# Editing a minibinder against 4-hydroxy-4-methyl-2-oxoglutarate aldolase

The target was a bacterial 4-hydroxy-4-methyl-2-oxoglutarate aldolase: MSGFSTADIIDAHLTSGFIQSCDIQFRQFGGKASFSGPISTVKCYQDNVLIKKMLSEPGNGAVLVVDGGGSLRSALLGDLIGGLAVKNGWAGVIIWGAVRDTIALKGLNVGIKAIGSNPQRSSKAGAGDMDLPITFGNATFVPGGWVYSDDDGVLSSTRKLI

The starting design was a 66-residue minibinder: PPLSIAEMRALFRALLARMAGALERARRNEENGDDGEEAERDRRRFEEDQRALFRLLDPLKDLDFD

This is the structural model for those sequences.
């Protein structure tokens, strides 16, 4: 039971300057269709080392938001890293990029959104940034802010709303 | 002896498949109003499989996987 609707949140905050709706059309890959939590961020390009590093730490109900550059050329997350998100208490992962192992991901009790899938593995060089503000889809995700995700979309907020 | 990455992925997927089967049986039991000893055994088995799955992931921090 999610206890929220992104459309209802928008209606309750029509004039707020701290809420943004992300324009990216994500697909639902995880076992939870609705999820929310404090924001953690990674920026990377075809390289999933930092994603693995973040999801290997205690999430405490956070959502990891990943700027993968919108690349569909290789997967940034598969079944084992998805398992780490569940094991370590993350509420979800939102990836502007691709995933793989989609049948397995659907069985995981965690939110997973991405723009597509590709069976190709990503690089393991460790390039990228963690814990910096990221922007895609006309929404900025700031560490310490909050994200709310359901079937209608993804909202960022600089304040906790629920 | 430690499992290879391929062996760990195979075991992970086997555990996850077994857990998915237990959830499907639970869904059917709920539809039929069935909440007996078999349903409780399935729930316990699911929890055991999930714990095994989590332990499988513990040593993978420094390994190359997706």
């Amino acid at each position: 039971m999610s206890g929220f609707s992104t459309a209802d949140i928008i209606d309750a905050h029509l004039t707020s300057g701290f809420i943004q709706s992300c324009d990216i059309q994500f697909r639902q890959f995880g076992g939870k269709a609705s999820f929310s939590g404090p924001i953690s961020t990674v920026k990377c390009y075809q390289d999933n080392v930092l994603i693995k590093k973040m999801l290997s730490e205690p999430g405490n109900g956070a959502v990891l938001v990943v700027d993968g550059g919108g690349s569909l050329r290789s997967a940034l997350l598969g079944d084992l890293i998805g398992g780490l998100a569940v094991k370590n208490g993350w509420a979800g992962v939102i990836i502007w990029g691709a995933v793989r192992d989609t049948i397995a991901l659907k069985g995981l009790n965690v939110g997973i959104k991405a723009i597509g899938s590709n069976p190709q593995r990503s690089s393991k060089a460790g390039a990228g940034d963690m814990d910096l503000p990221i922007t895609f889809g006309n929404a900025t995700f700031v560490p310490g802010g909050w994200v709310y995700s359901d079937d209608d979309g993804v909202l960022s907020s600089t304040r906790k709303l629920i | 002896p430690p499992l290879s990455i391929a062996e760990m992925r195979a075991l992970f997927r086997a555990l996850l498949a077994r857990m998915a089967g237990a959830l499907e049986r639970a869904r059917r039991n709920e539809e039929n109003g069935d909440d007996g000893e078999e349903a409780e055994r399935d729930r316990r088995r699911f929890e055991e499989d999930q714990r095994a799955l989590f332990r499988l992931l513990d040593p993978l921090k420094d390994l190359d996987f997706d």

The target's site centered on a helix running through Asp79, Leu80, Leu84 and Lys87, flanked by Lys52, Arg100, Asp101 and Arg121. The binder met it with two helices and a C-terminal loop.

All structures and binding outcomes here were computed, not measured. Each trial was compared with the parent sequence, meaning the best design up to that point.

## Trial 1: L60I

Leu60, in binder helix 2, touched the target's Leu80, and its backbone hydrogen-bonded to target Lys52. Bearing L60I, the binder was predicted to bind more strongly, and this became the parent sequence.

Ile60 gave up the hydrogen bond but reached both Leu80 and Leu84, while binder Phe12 gained contact with target Leu108. Better nonpolar packing may explain the gain.

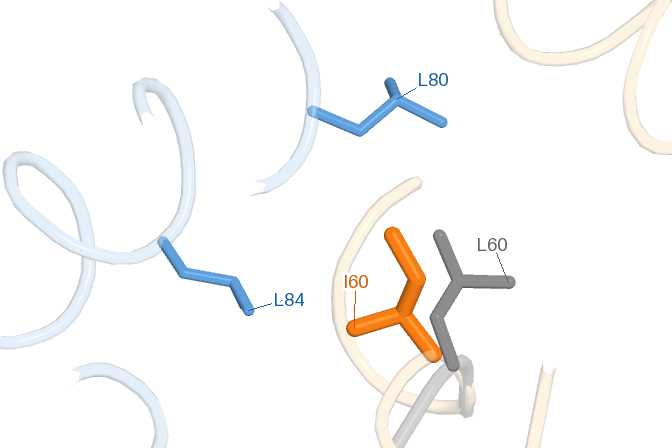
L60I beside target Leu80 and Leu84, with the old side chain gray, the new one orange and target residues blue. Throughout, dashed lines are the polar contacts of just the one model drawn; the text counts only contacts that most of the models share.

## Trial 2: R9M

Arg9, in binder helix 1, formed salt bridges with the target's Asp79 and Asp101, touched Leu80 and lay near the like-charged Arg100. After R9M, the binder showed a large loss in predicted affinity.

No reliable complex emerged. Methionine is long but neutral, so the acidic pair probably missed the charge.

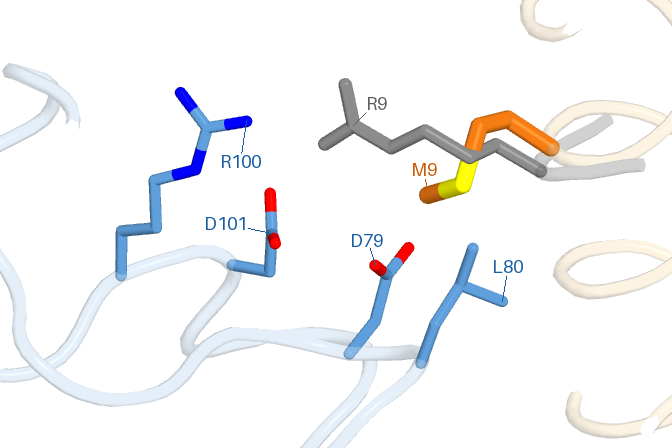
R9M overlaid on the parent's pose, near target Asp79, Arg100 and Asp101.

## Trial 3: F54L

Phe54, in binder helix 2, rested against the target's Val86 and Lys87. With F54L, predicted binding went down.

Leu54 retained only Lys87, suggesting that the smaller side chain could not cover the whole patch.

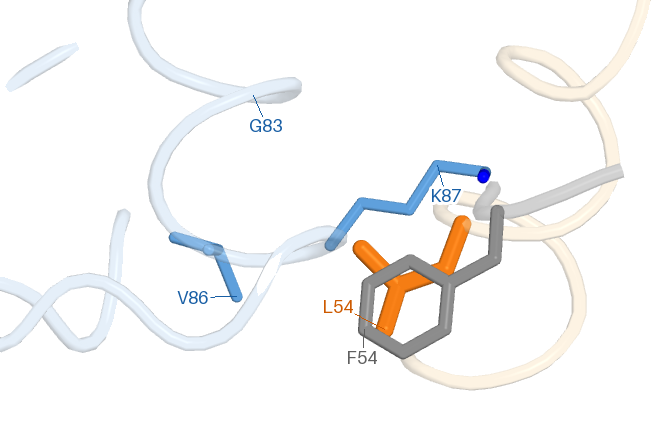
F54L beside target Val86 and Lys87.

## Trial 4: F65Y

Phe65, in the binder's loop, lay against the target's Lys52, Leu80, Ile81 and Leu84. Compared with the parent sequence, F65Y produced roughly equivalent predicted binding and was not kept.

Tyr65 left Ile81 and Leu84, but touched Arg121 and hydrogen-bonded to Arg100 and, through backbone, Lys52. Polar gains apparently offset the lost packing.

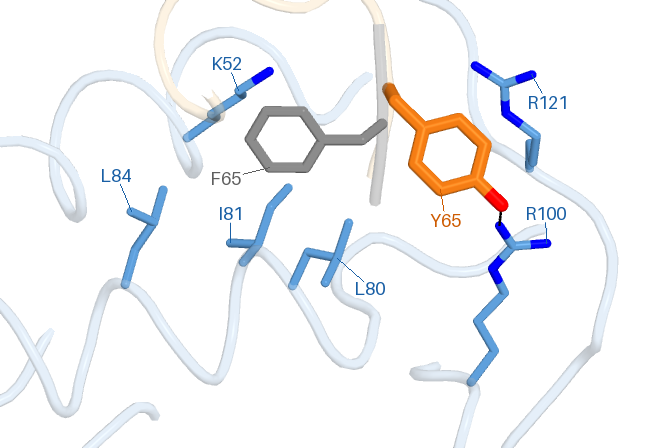
F65Y among target Lys52, Leu80, Ile81, Leu84, Arg100 and Arg121.

## Trial 5: L57E

Leu57, in binder helix 2, nestled against the target's Gly83, Leu84 and Lys87. In this binder, L57E sharply reduced predicted binding.

The binder had no dependable placement. Despite the nearby lysine, burying a carboxylate against this largely nonpolar surface was probably costly.

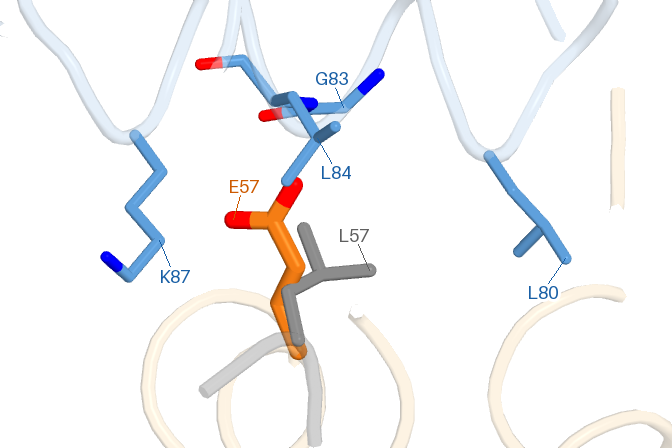
L57E near target Gly83, Leu84 and Lys87.

## Trial 6: L57V

This edit placed a shorter nonpolar residue where binder Leu57 met the target's Gly83, Leu84 and Lys87. Bearing L57V, the binder was predicted to bind far less strongly.

Its position was again uncertain. Hydrophobicity alone seemed insufficient, as valine has less reach than leucine and suits helices less well.

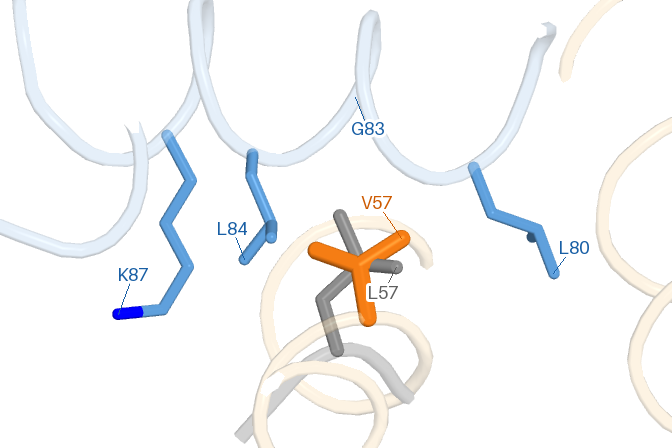
L57V near target Gly83, Leu84 and Lys87.

## Trial 7: R9L+D58S

Binder Arg9 paired with the target's Asp79 and Asp101, and Asp58, in helix 2, with target Lys87. After R9L+D58S, predicted affinity fell steeply.

No convincing pose was found. Both edits removed salt bridges, and although the result echoed R9M, their shares could not be separated.

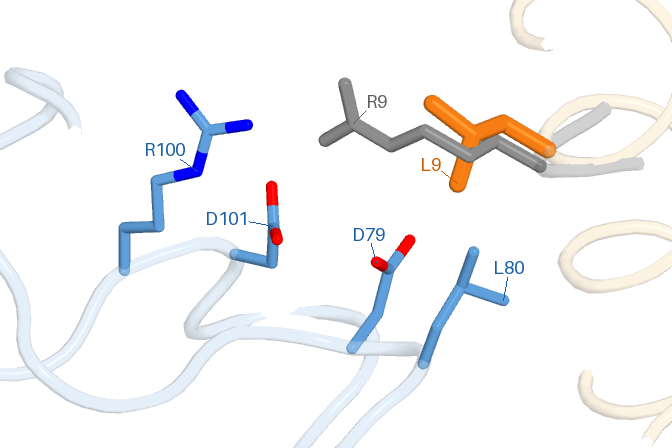
R9L overlaid on the parent's pose, near target Asp79, Arg100 and Asp101.

## Trial 8: F54D+D66V

Binder Phe54 covered the target's Val86 and Lys87. The terminal Asp66 formed salt bridges with target Arg100, Arg121 and Lys124, a hydrogen bond with Asn48, and backbone bonds with Gly78 and Ile81. With F54D+D66V, predicted binding dropped a long way.

The complex could not be modeled reliably. Putting charge on a nonpolar patch or removing it from a basic one could each have been responsible.

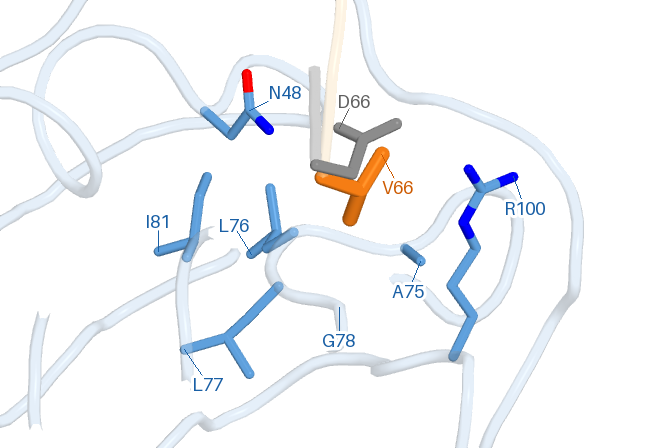
D66V near target Asn48, Gly78, Ile81 and Arg100.

## Trial 9: F54Y+F65Y

These edits added hydroxyls to binder Phe54, on the target's Val86 and Lys87, and Phe65, on its Lys52, Leu80, Ile81 and Leu84. Compared with the parent sequence, F54Y+F65Y produced looser predicted binding.

Tyr54 preserved its contacts, but Tyr65 held only Leu80, without its hydrogen bonds from trial 4. Since F65Y alone was about neutral, the cost probably came from Tyr54 or the combination.

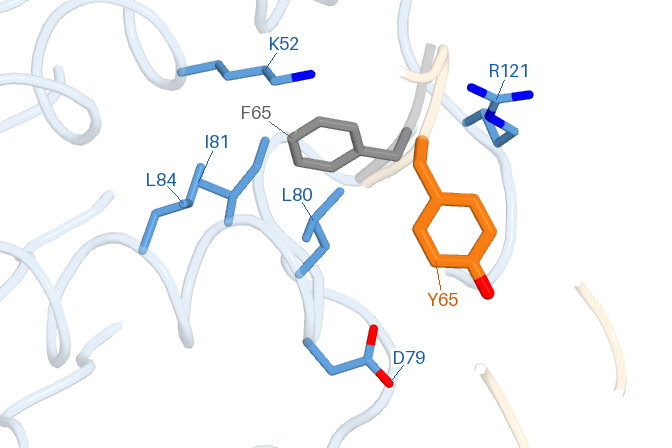
F65Y near target Lys52, Leu80, Ile81 and Leu84.

## Trial 10: F54L+L57V

Binder Phe54 and Leu57 together covered the target helix from Gly83 to Lys87. In this binder, F54L+L57V greatly reduced predicted binding.

No clear binding mode remained. Each edit had hurt alone, and shrinking both side chains evidently brought no rescue.

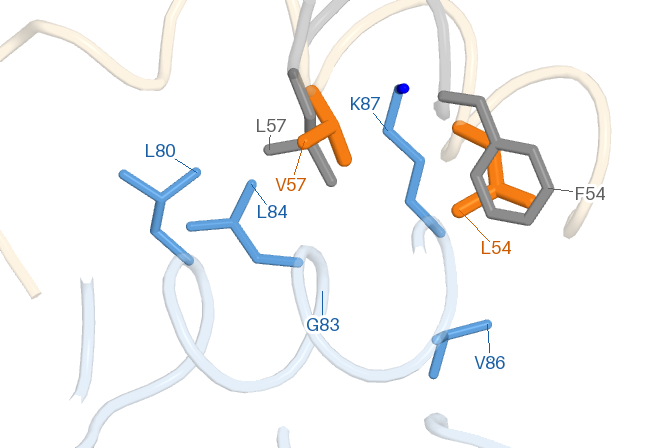
F54L+L57V near target Gly83, Leu84, Val86 and Lys87.

## Trial 11: L16R+F54D

Leu16, in binder helix 1, touched the target's Ala104 and Leu108, while Phe54 touched its Val86 and Lys87. Bearing L16R+F54D, the binder was predicted to bind much less strongly.

The model gave no trustworthy arrangement. Both edits put charges on nonpolar contacts, a plausible cause, but neither was tested alone.

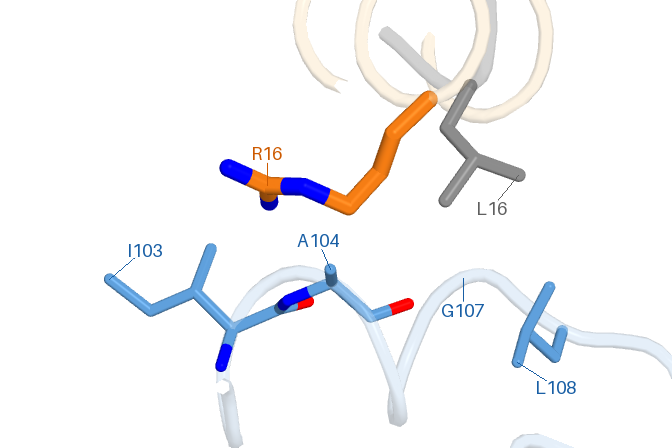
L16R overlaid on the parent's pose, near target Ala104 and Leu108.

## Trial 12: D64L

Asp64, in the binder's loop, formed a salt bridge with the target's Arg121. After D64L, the binder showed a large loss in predicted affinity.

Its placement became unreliable. Leucine could not pair with arginine and may also have reshaped the loop.

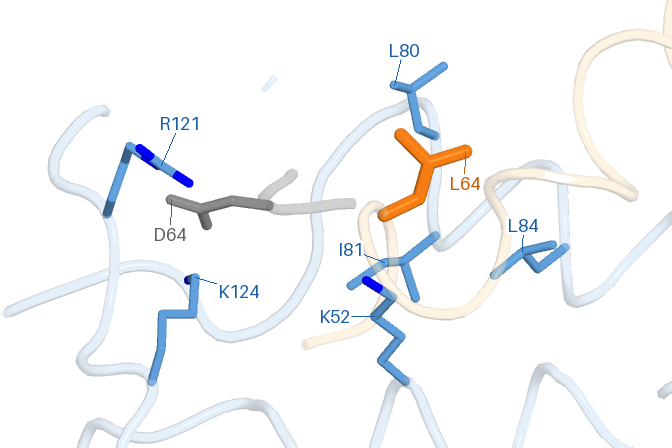
D64L overlaid on the parent's pose, near target Arg121 and Lys124.

## Trial 13: D58G

Binder Asp58 formed a salt bridge with the target's Lys87. With D58G, predicted binding went down.

Gly58 made no lasting contact, and binder Phe12 slipped off target Leu108. The missing charge and glycine's tendency to loosen helices may both have mattered.

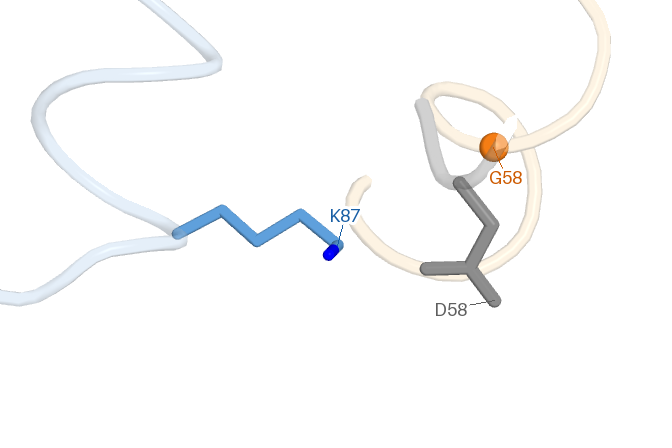
D58G beside target Lys87.

## Trial 14: D62L

Asp62, in binder helix 2, only grazed the target's Lys52. Compared with the parent sequence, D62L produced looser predicted binding.

Leu62 found no stable partner, binder Lys61 and Phe65 lost their contacts with Lys52, and Phe12 left target Leu108. The aspartate may have helped indirectly by positioning its neighbors.

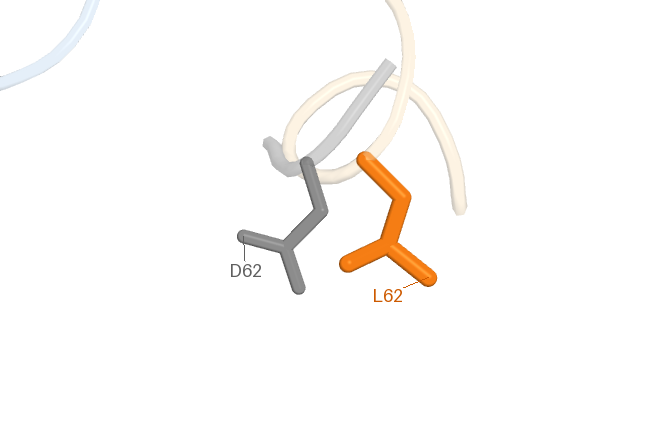
D62L, with no target residue close enough to be drawn.

## Trial 15: K61A+D62I

In binder helix 2, Lys61 made a backbone hydrogen bond to the target's Lys52, which Asp62 merely brushed. In this binder, K61A+D62I reduced predicted binding.

Ala61 hardly reached Lys52, and Ile62 had no steady partner. Binder Ile60 picked up a backbone bond to Lys52, but Phe65 lost target Ile81 and Leu84. Poorer loop packing was a possible cause, attributable to neither edit alone.

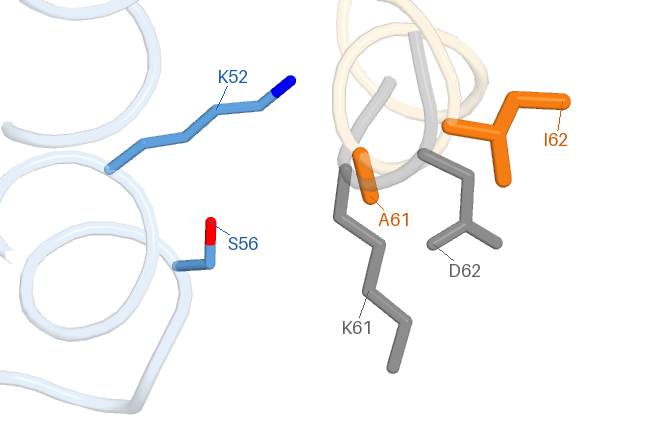
K61A+D62I near target Lys52 and Ser56.

## Trial 16: R13I

Arg13, in binder helix 1, formed salt bridges with the target's Asp79 and Asp101. Bearing R13I, the binder was predicted to bind far less strongly, so the L60I design remained the parent sequence.

No well-defined complex resulted, probably because isoleucine offered the acidic pair neither charge nor hydrogen bonds.

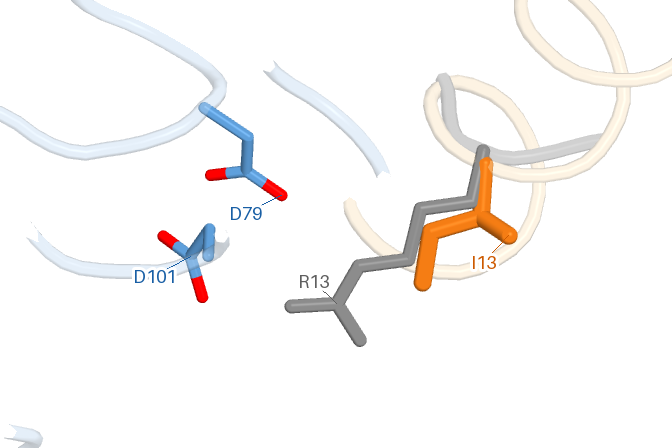
R13I overlaid on the parent's pose, near target Asp79 and Asp101.

## Trial 17: F12Y

Phe12, in binder helix 1, lay against the target's Asp79, Leu80, Gly83 and Leu108. After F12Y, the binder showed a large gain in predicted affinity, and the edit joined L60I in the parent sequence.

Tyr12 stayed on Asp79 and Leu80 and hydrogen-bonded to the Asp79 backbone. Binder Leu16 and Met19 gained target Gly107, and Ala20 reached Lys106. Binder Arg9 lost its bridge to Asp101 but also moved away from Arg100. The new hydrogen bond probably helped seat more of helix 1.

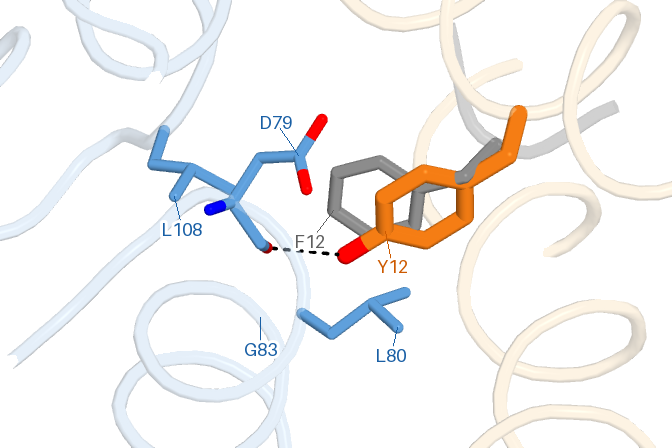
F12Y among target Asp79, Leu80, Gly83 and Leu108.

## Trial 18: L57S

Binder Leu57 now touched the target's Leu80, Gly83, Leu84 and Lys87. With L57S, predicted binding went down.

Ser57 only skimmed Lys87, presumably leaving the nonpolar patch uncovered. The loss was milder than with valine or glutamate, perhaps because Tyr12 now steadied the complex.

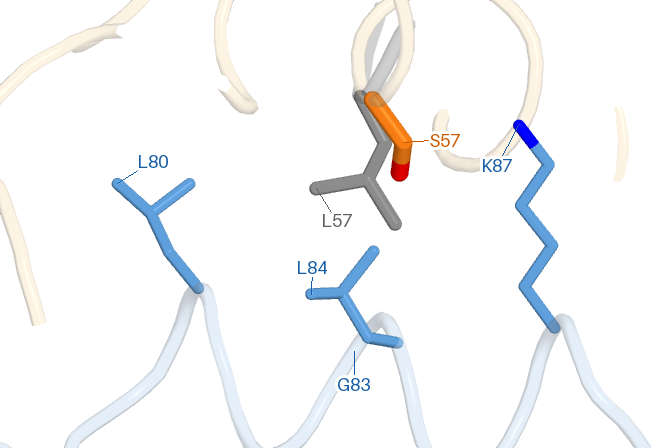
L57S near target Leu80, Gly83, Leu84 and Lys87.

## Trial 19: I60L+K61I

Binder Ile60 touched the target's Leu80, and Lys61 made a backbone hydrogen bond to target Lys52. Compared with the parent sequence, I60L+K61I produced tighter predicted binding, and both edits were kept.

The restored Leu60 still touched Leu80. Ile61 retained the backbone bond and added packing against Lys52, Leu80, Ile81 and Leu84, much the same patch that binder Phe65 had originally covered. This suggests a benefit from Ile61, although neither edit was isolated on this parent.

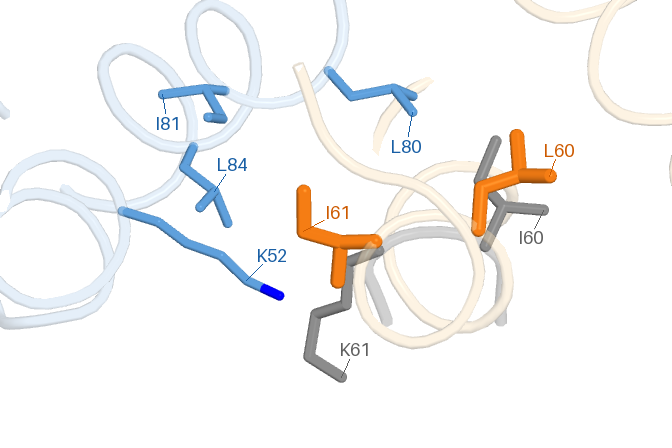
I60L+K61I among target Lys52, Leu80, Ile81 and Leu84.

## The resulting design

The best design overall came from trial 19: PPLSIAEMRALYRALLARMAGALERARRNEENGDDGEEAERDRRRFEEDQRALFRLLDPLIDLDFD

Because position 60 had reverted, it differed from the start only by F12Y+K61I. Its modeled interface was well defined, and it was predicted to bind far more strongly than the starting design.

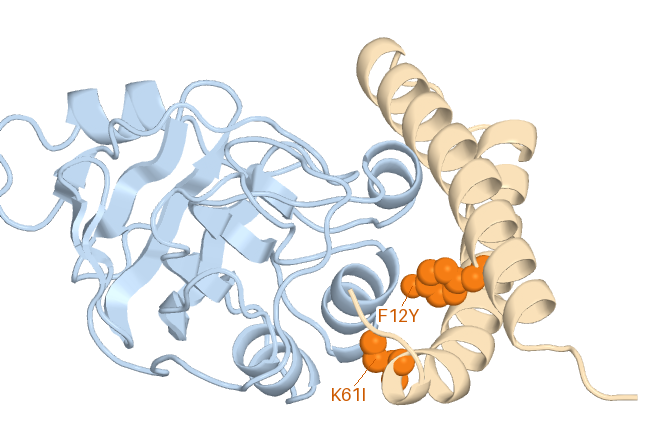
The whole final complex, with the target pale blue, the binder pale orange and side chains that differ from the start as orange spheres.

## What this target wants from a binder

On binder helix 1, the predictions favored tyrosine at 12, bonded to the target's Asp79 backbone, and arginine at 13, facing Asp79 and Asp101. Arg9 also resisted replacement, though it had lost its salt bridges in the final model. Leu16 supplied nonpolar contact around target Ala104 and Leu108.

On helix 2, they favored substantial nonpolar side chains over the target's Leu80 to Lys87 stretch: phenylalanine at 54, leucine at 57, and leucine at 60 paired with isoleucine at 61. Acidic residues suited the basic rim, with binder Asp58 at target Lys87, Asp64 at Arg121 and, on less direct evidence, Asp66 at Arg100.

The predictions argued against shrinking binder residues 54 or 57, placing charges on the nonpolar patches, removing salt-bridging side chains, and making the peripheral Asp62 hydrophobic.